A single histidine defines the phosphocarrier protein HPr, which uses it to relay a phosphate group between proteins. The target here is HPr from Chloroflexia, and the binder is a 126-residue nanobody. All structures and binding effects below are predicted by a model, and none is an experimental finding.

Target sequence: MTEATLTITNAVGLHARPAAMFYKKTREFKSKITIQNLSREGGKELPVSPFNLLQMGVLQGHQVRLRADGDDEQAAIEALTQMVADNFGEE

Starting nanobody: QVQLVESGGGLVQAGGSLRLSCAASGRTISDLIVGWFRQAPGKEREIVGAISRSGDSTYYADSVRGRVTISRDYAQNTVYLQMNSLKPEDTAVYYCAADDFDDIFGEGLEEFLDYWGQGTQVTVSS

Backbone model:
Amino acid sequence: MTEATLTITNAVGLHARPAAMFYKKTREFKSKITIQNLSREGGKELPVSPFNLLQMGVLQGHQVRLRADGDDEQAAIEALTQMVADNFGEE
Amino acid sequence: QVQLVESGGGLVQAGGSLRLSCAASGRTISDLIVGWFRQAPGKEREIVGAISRSGDSTYYADSVRGRVTISRDYAQNTVYLQMNSLKPEDTAVYYCAADDFDDIFGEGLEEFLDYWGQGTQVTVSS
């Protein structure tokens, strides 16, 4: 299992197109991937899904914990970390 | 890979009914969430409704609630949008879109769907 804690810095957070991009990136990997919003009280570790991402309420400045478990777990975390670092290709 | 082809559009009088079809190939519709969307001239694309992979859950936008029904035909691998009590403001190009996740919801759904048809024109005259 590989994990990372990331700060979401893009203006809209994990909503709309960024949420869709994030979800679709996870589908490129075979590992089980979970996400937890560490900046929300009572945030739960949940599987990455369209519904869970939109309901999680991840805003700019929030921290999330990603966990990946599988043969490609490290590649999955690295790709998702890079996507967040690139602000989902936004300015 | 999924290919979607819409059909059944056309010109209809206000108050009339129309059934649109979304024929899928490449995957069985039992593995797909399917949404119907529309775009009127000069407006943004908006959701009309969606049906879950199992068919147990549906969503309908408030603008069409009570006037549309989404159904499925496994034998023809086709999803339908039945529209009743049509109004001139229903004039738009209608699109079906699909993907293989299992969540149903309204706003934001179109961002998650990778497979789109080319659209079918519906024109409602007064």

Numbering runs sequentially along each chain, with no antibody scheme. On HPr, H15 and A16 lie in a loop, while R17, A19, A20, Y23, K24, R27, P50, F51 and L54 lie in helices. Replacements are always in the binder, in its CDR3 loop unless noted, and the residues they touch are always HPr's. Each variant is built on the baseline, the best design so far, which changes only when a variant beats it.

Q: E111 rests on HPr's A16, while G108 and R53 (CDR2) have no lasting contact. Would the binder be expected to bind better or worse after R53→A, G108→Y and E111→L?

A: Neither; predicted binding is similar, so none is kept. Y108 hydrogen-bonds to H15 and lies against H15, A16 and L54. L111 keeps A16 and adds a backbone hydrogen bond to K24, while A53 stays clear. Binder I104 picks up P50 and F51, but F105 lets go of P50 and L54, which may offset the gains.

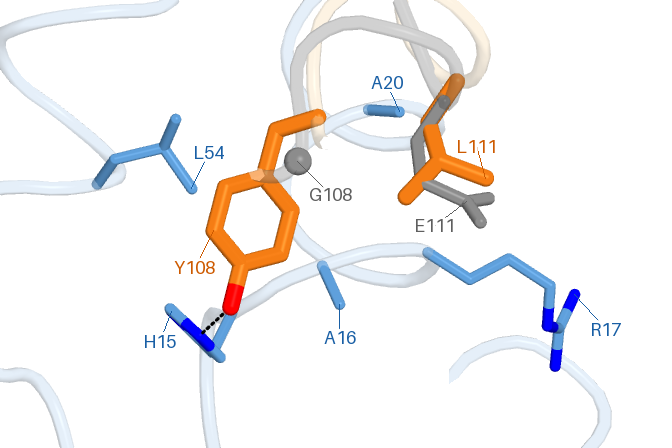
E111→L and G108→Y near HPr's H15, A16 and L54, with old side chains gray, new ones orange and target residues blue. Throughout, dashed lines are the polar contacts of just the one model drawn; some don't hold up in repeat predictions, and the text doesn't count them.

Q: D99 and D100 form salt bridges with HPr's R27, and F101 sits against Y23 and P50. What verdict would you give D99→N, D100→E and F101→Y?

A: Very unfavourable; predicted binding falls sharply, and the binder cannot be placed with confidence. Removing a charge near R27 or adding a hydroxyl to a buried ring could each be costly, but the causes cannot be separated.

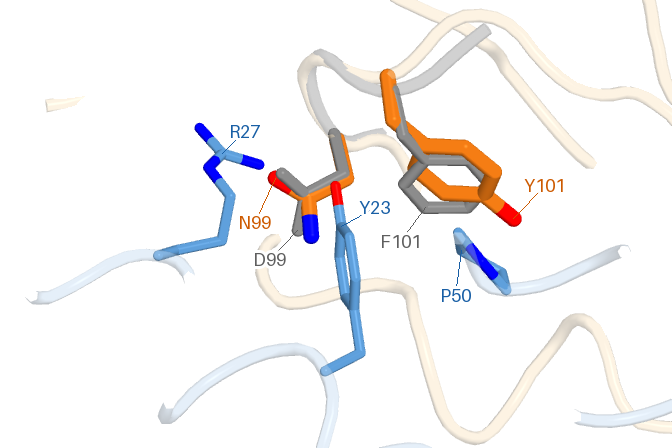
F101→Y and D99→N with HPr's Y23, R27 and P50.

Q: D103 touches HPr's F51 and hydrogen-bonds to its backbone and to S49. F105 covers P50 and L54, E111 meets A16, and F112 nestles among A19, A20, Y23, P50 and L54. Can you tell whether D103→S, F105→L, E111→R and F112→I damage the interface?

A: Yes, binding likely suffers badly, and no reliable arrangement emerges. Isoleucine may be too small for the broad nonpolar patch under F112, though the other replacements could contribute.

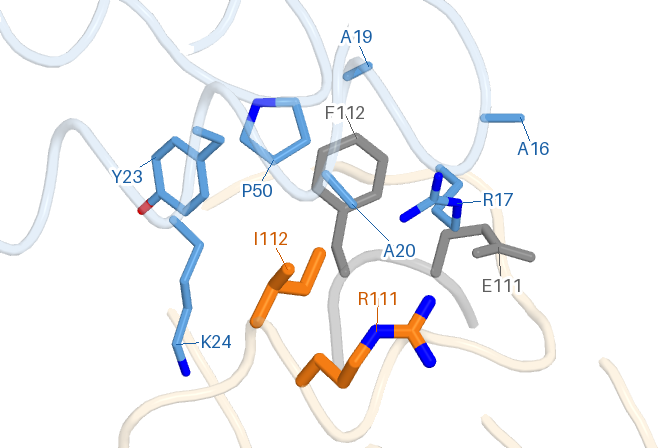
F112→I and E111→R beside HPr's A16, A19, A20 and Y23.

Q: D100 pairs with HPr's R27, F105 covers P50 and L54, E111 touches A16, and F112 fills the patch by Y23. What is the net effect of D100→E, F105→L, E111→S and F112→L?

A: A large predicted loss, with the docking left uncertain. Leucine is nonpolar but lacks a flat ring, so shape may matter at 112.

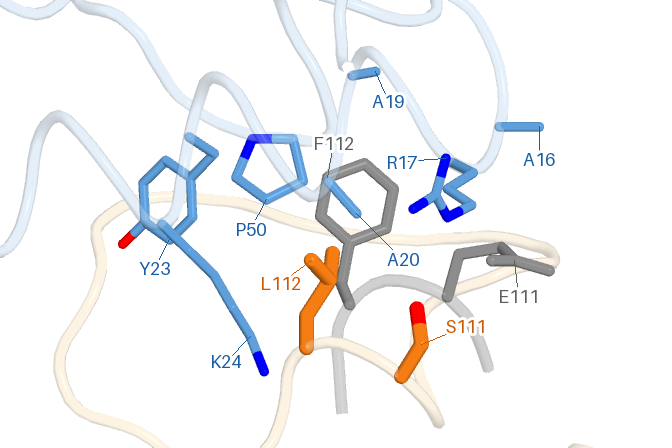
F112→L and E111→S beside HPr's A16, A20, Y23 and P50.

Q: F105 and F112 share HPr's P50 and L54, and E111 lies on A16. True or false: F105→Y, E111→D and F112→Y make a weaker binder.

A: True, it is predicted to be weaker. Y105 keeps the old contacts, and D111 touches R17 as well as A16. Y112 gains a backbone hydrogen bond to K24 but loses L54. Hydroxyls may be unwelcome here, since they give up water to sit on a nonpolar surface.

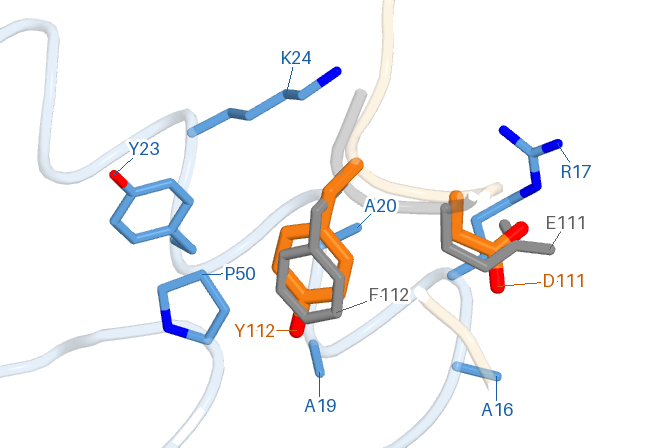
F112→Y and E111→D near HPr's A16, R17, Y23 and K24.

Q: F101 leans on HPr's Y23 and P50, E111 on A16, and D114 forms a salt bridge with K24. Say whether F101→Y, E111→N and D114→E hurt or help.

A: They hurt predicted binding greatly, and the model settles on no dependable complex. Both variants with Y101 fare this way, which casts suspicion on the hydroxyl without isolating it.

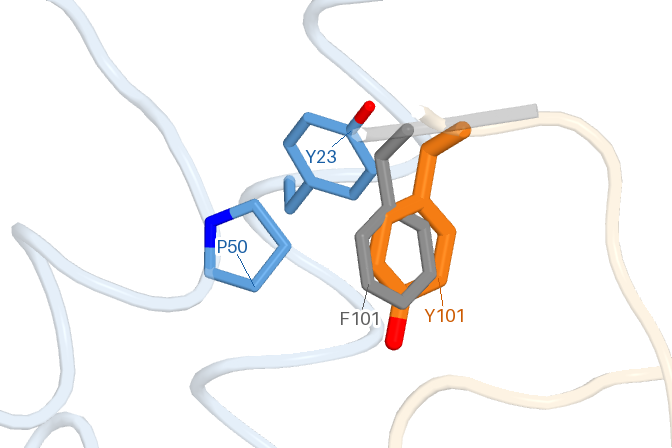
F101→Y with HPr's Y23 and P50.

Q: D103 holds HPr's S49 and F51, F105 and F112 cover the surface around P50, and D114 pairs with K24. Would binding be better or worse after D103→E, F105→Y, F112→G and D114→Y?

A: Much worse, by prediction, with no trustworthy placement. Glycine removes the ring at 112 and tyrosine the charge at 114, plausibly weakening both packing and electrostatic attraction.

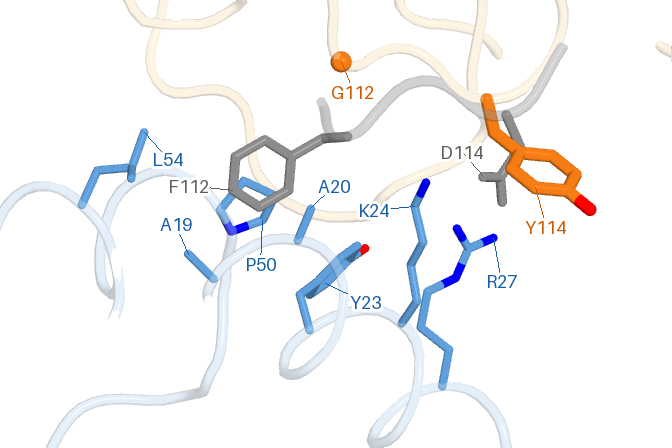
F112→G and D114→Y, laid onto the baseline's pose, near HPr's Y23, K24, R27 and P50.

Q: D99 pairs with HPr's R27 and D114 with K24, while F101 touches Y23 and P50, and E111 touches A16. What is your verdict on D99→Q, F101→L, E111→T and D114→E?

A: Strongly unfavourable; modelled binding drops and the binder's position is unresolved. Leucine may fail to span Y23 and P50, though this is one possibility among several.

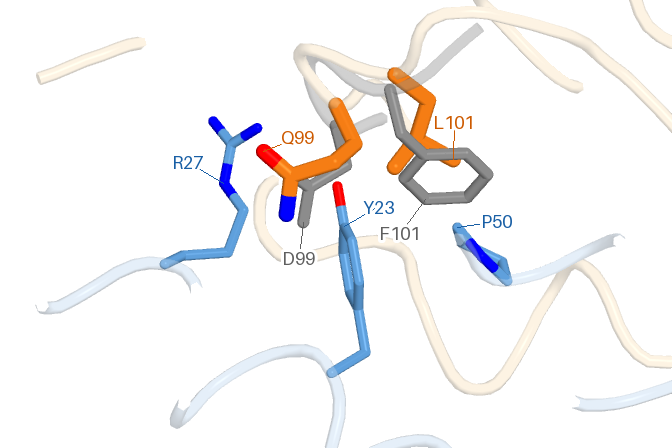
F101→L and D99→Q with HPr's Y23, R27 and P50.

Q: F105 rests on HPr's P50 and L54, and E111 on A16, whereas G108 and I33 (CDR1) make no steady contact. Do I33→L, F105→L, G108→Y and E111→L damage the interface?

A: No, they likely benefit binding, and all four enter the baseline. Y108 again hydrogen-bonds to H15 and covers H15, A16 and L54. L111 touches A16 and makes the backbone bond to K24. Binder D114 gains a salt bridge with R27, D103 loses its hydrogen bonds, and L33 stays off the target.

Unlike F105 in the first variant, L105 keeps P50 and L54. A smaller side chain may share L54 more easily with Y108, but the two variants also differ at 33 and 53.

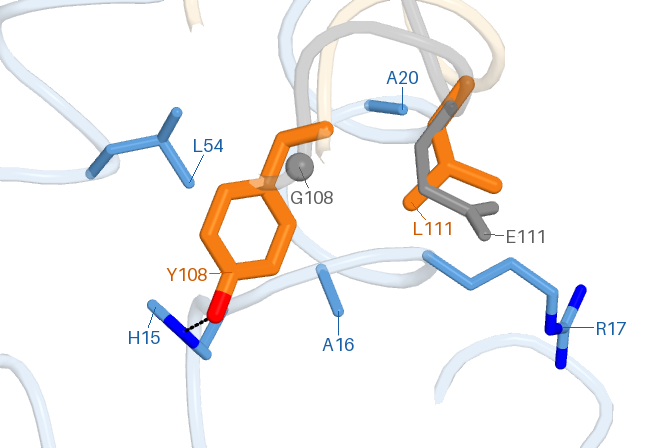
E111→L and G108→Y by HPr's H15, A16, A20 and L54.

Q: D99 pairs with HPr's R27, L111 touches A16 and K24, F112 fills its patch, and L113 grazes K24. What is the net effect of D99→Q, L111→F, F112→Y and L113→M?

A: A heavy loss in predicted binding. Q99 leaves R27, F111 extends to R17, and M113 makes a backbone bond to K24. Binder D114 stops packing against K24. Y112 again misses L54, as does L105, suggesting that the nonpolar core has loosened.

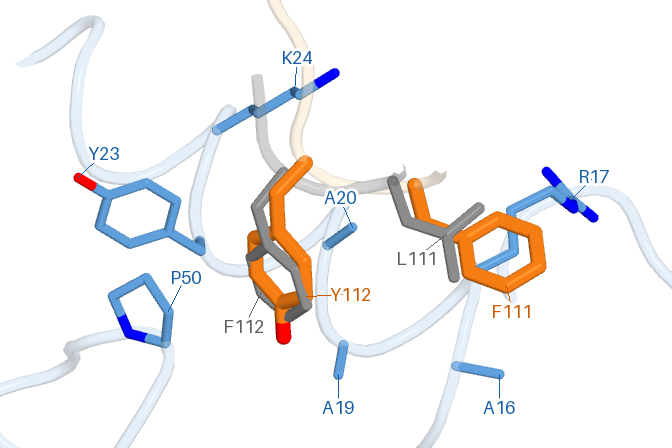
F112→Y and L111→F near HPr's A16, R17, Y23 and P50.

Q: D103 touches HPr's F51, L111 meets A16 and K24, and E110 and V34 (CDR1) hold nothing steadily. True or false: V34→M, D103→E, E110→R and L111→D weaken the binder.

A: True, computed binding is weaker. E103 gains a hydrogen bond to the F51 backbone, while M34 and R110 stay clear. D111 keeps its bond to K24 but trades A16 for R17, and binder Y108 loses H15 and A16. Attraction between the acid and the arginine may pull this stretch out of place.

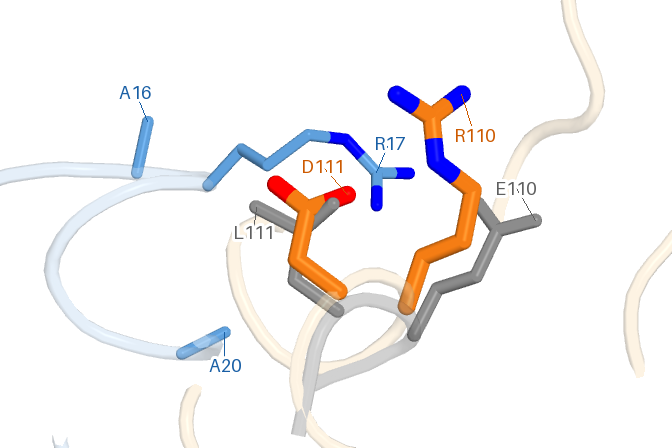
L111→D and E110→R with HPr's A16, R17 and A20.

Q: Y108 hydrogen-bonds to HPr's H15 and covers H15, A16 and L54. D103 touches F51, and E110 has no stable partner. Say whether D103→E, Y108→E and E110→A hurt or help.

A: They hurt, with a large predicted drop. E103 again bonds to the F51 backbone and A110 remains free, but E108 retains only L54. Losing the tyrosine's hold on the histidine loop is the likeliest cause.

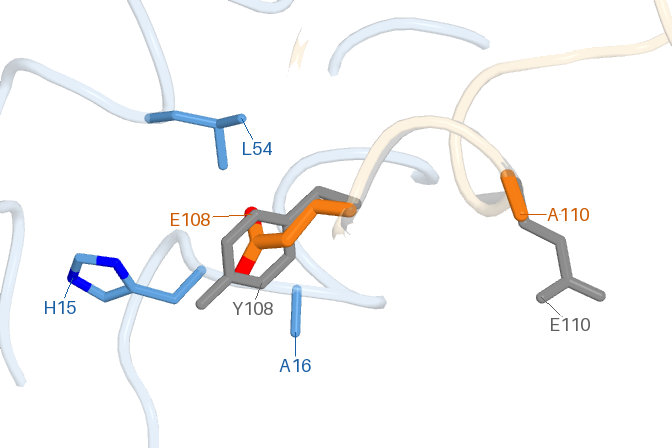
Y108→E and E110→A near HPr's H15, A16 and L54.

Q: D103 rests on HPr's F51, L111 meets A16 and K24, and S57 (CDR2) makes no lasting contact. Is binding better or worse after S57→G, D103→Y and L111→E?

A: Far worse, the model suggests. Y103 spreads over S49, P50 and F51, and G57 stays clear. E111 shifts from A16 to R17, and Y108 again releases H15 and A16. Both acids tried at 111 on this baseline seem to unseat the tyrosine, although each comes with a replacement at 103.

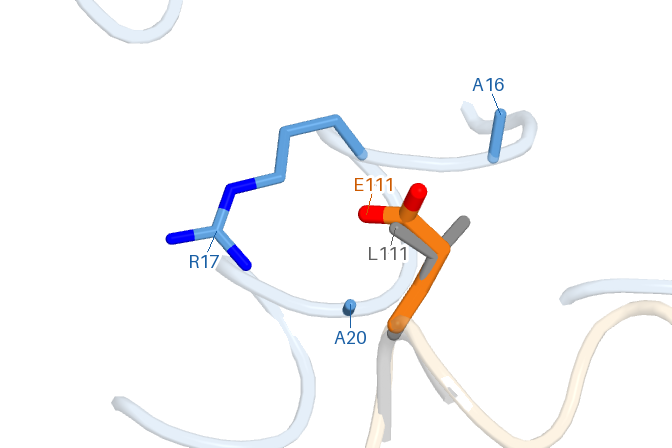
L111→E with HPr's A16, R17 and A20.

Q: F101 spans HPr's Y23 and P50, Y108 holds H15, A16 and L54, and L111 meets A16 and K24. How would you judge F101→L, Y108→F and L111→I?

A: Highly unfavourable; predicted binding goes well down. L101 keeps only Y23, F108 only L54, and I111 only A16. Binder L105 also loses L54, and D114 its salt bridge with R27. Phenylalanine lacks the hydroxyl that can bond to H15, so these conservative swaps probably remove something specific.

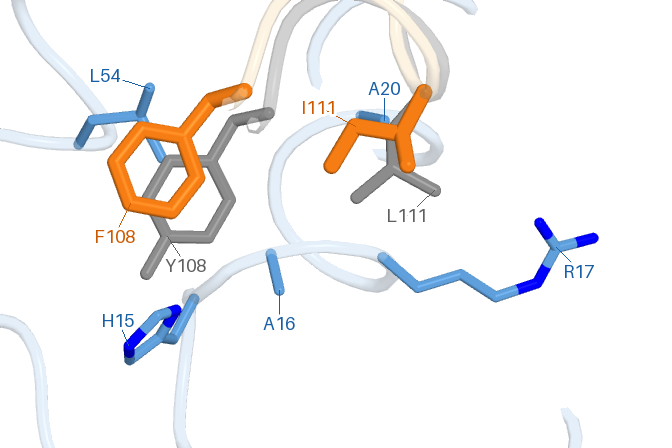
L111→I and Y108→F beside HPr's H15, A16 and L54.

Q: L105 covers HPr's P50 and L54, F112 sits in the patch by Y23, and D114 forms salt bridges with K24 and R27. Would L105→F, F112→I and D114→G damage the interface?

A: Yes, binding likely suffers severely, and no convincing complex forms in the model. A ring at 105 apparently cannot make up for losing the ring at 112 and the acid at 114 together.

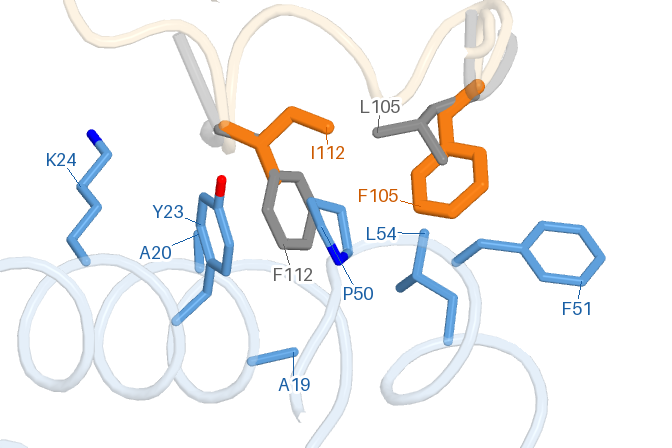
F112→I and L105→F, laid onto the baseline's pose, near HPr's Y23, P50, F51 and L54.

Q: D100 pairs with HPr's R27, D103 touches F51, L105 covers P50 and L54, and L113 brushes K24. What is the net effect of D100→I, D103→G, L105→I and L113→H?

A: A large expected loss, with the binding mode in doubt. Isoleucine cannot pair with R27, and glycine may slacken the loop, but no single cause stands out.

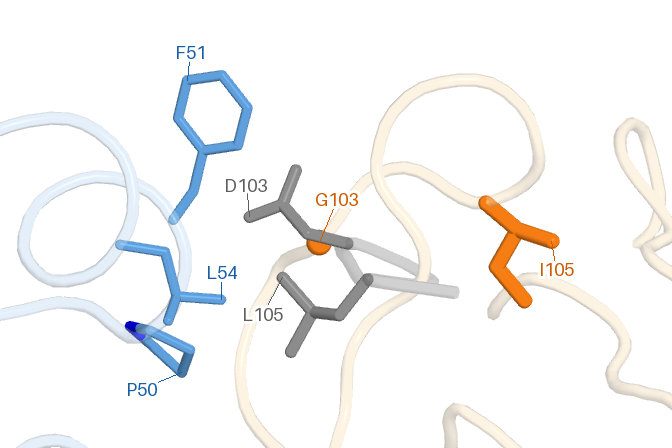
L105→I and D103→G, laid onto the baseline's pose, with HPr's P50, F51 and L54.

Q: D99 and D100 both form salt bridges with HPr's R27, while R53 (CDR2) has no steady contact. True or false: R53→A, D99→G and D100→E make a weaker binder.

A: False, it is predicted to be stronger, and all three join the baseline. A53 and G99 stay off the target, while E100 keeps the salt bridge and also packs along R27. Binder Y115 gains a hydrogen bond to R27 and L113 a backbone bond to K24, though D114 leaves K24.

Glycine may make room for the longer acid to settle, but no replacement is tested alone. E100 also appears in two much poorer variants, so its value may depend on its neighbours.

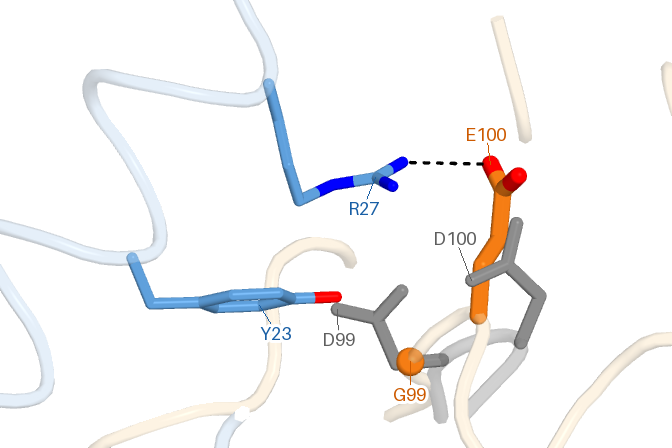
D100→E and D99→G with HPr's Y23 and R27.

Q: F112 lies among HPr's A19, A20, Y23, P50 and L54, D114 forms a salt bridge with R27, and Y115 hydrogen-bonds to R27. Say whether F112→W, D114→H and Y115→R hurt or help.

A: They hurt predicted binding badly, leaving the fit undetermined. Tryptophan may be too bulky, and dropping an acid while adding an arginine probably sits poorly with the positive R27.

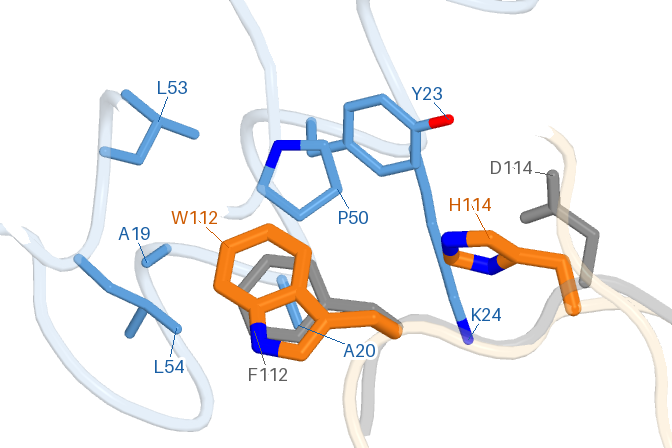
F112→W and D114→H, laid onto the baseline's pose, near HPr's Y23, K24, P50 and L54.

The best design overall carries I33→L, R53→A, D99→G, D100→E, F105→L, G108→Y and E111→L. It is predicted to bind far better than the start, with moderate confidence in the modelled interface.

Final nanobody: QVQLVESGGGLVQAGGSLRLSCAASGRTISDLLVGWFRQAPGKEREIVGAISASGDSTYYADSVRGRVTISRDYAQNTVYLQMNSLKPEDTAVYYCAAGEFDDILGEYLELFLDYWGQGTQVTVSS

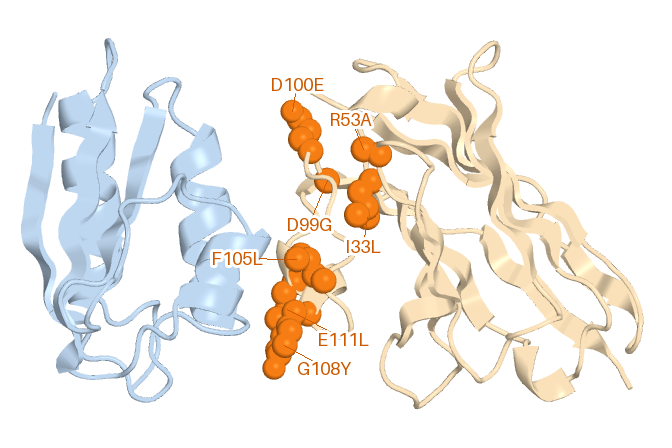
The final complex, with HPr pale blue, the nanobody pale orange and side chains that differ from the start as orange spheres.

The predictions favor a CDR3 that covers HPr's nonpolar surface and meets a polar residue at either edge. In the middle, they favor phenylalanine at binder position 112, against A19, A20, Y23, P50 and L54, and at 101, against Y23 and P50. Leucine suits 105, over P50, F51 and L54, with D103 resting on F51. At one edge, tyrosine at 108 bonds to H15, and leucine at 111 covers A16. At the other, R27 is met by the acids E100 and D114 and by Y115, while positions 111 and 113 make backbone hydrogen bonds with K24. The acid at 99 can be spared, at least with G99 and E100 together.

The predictions discourage replacing F101 or F112, even with another aromatic residue. They also count against removing the hydroxyl at 108, putting an acid at 111 alongside Y108, or giving up the negative charge at 100 or 114. Every variant combines several replacements, so these preferences are inferred from recurring patterns.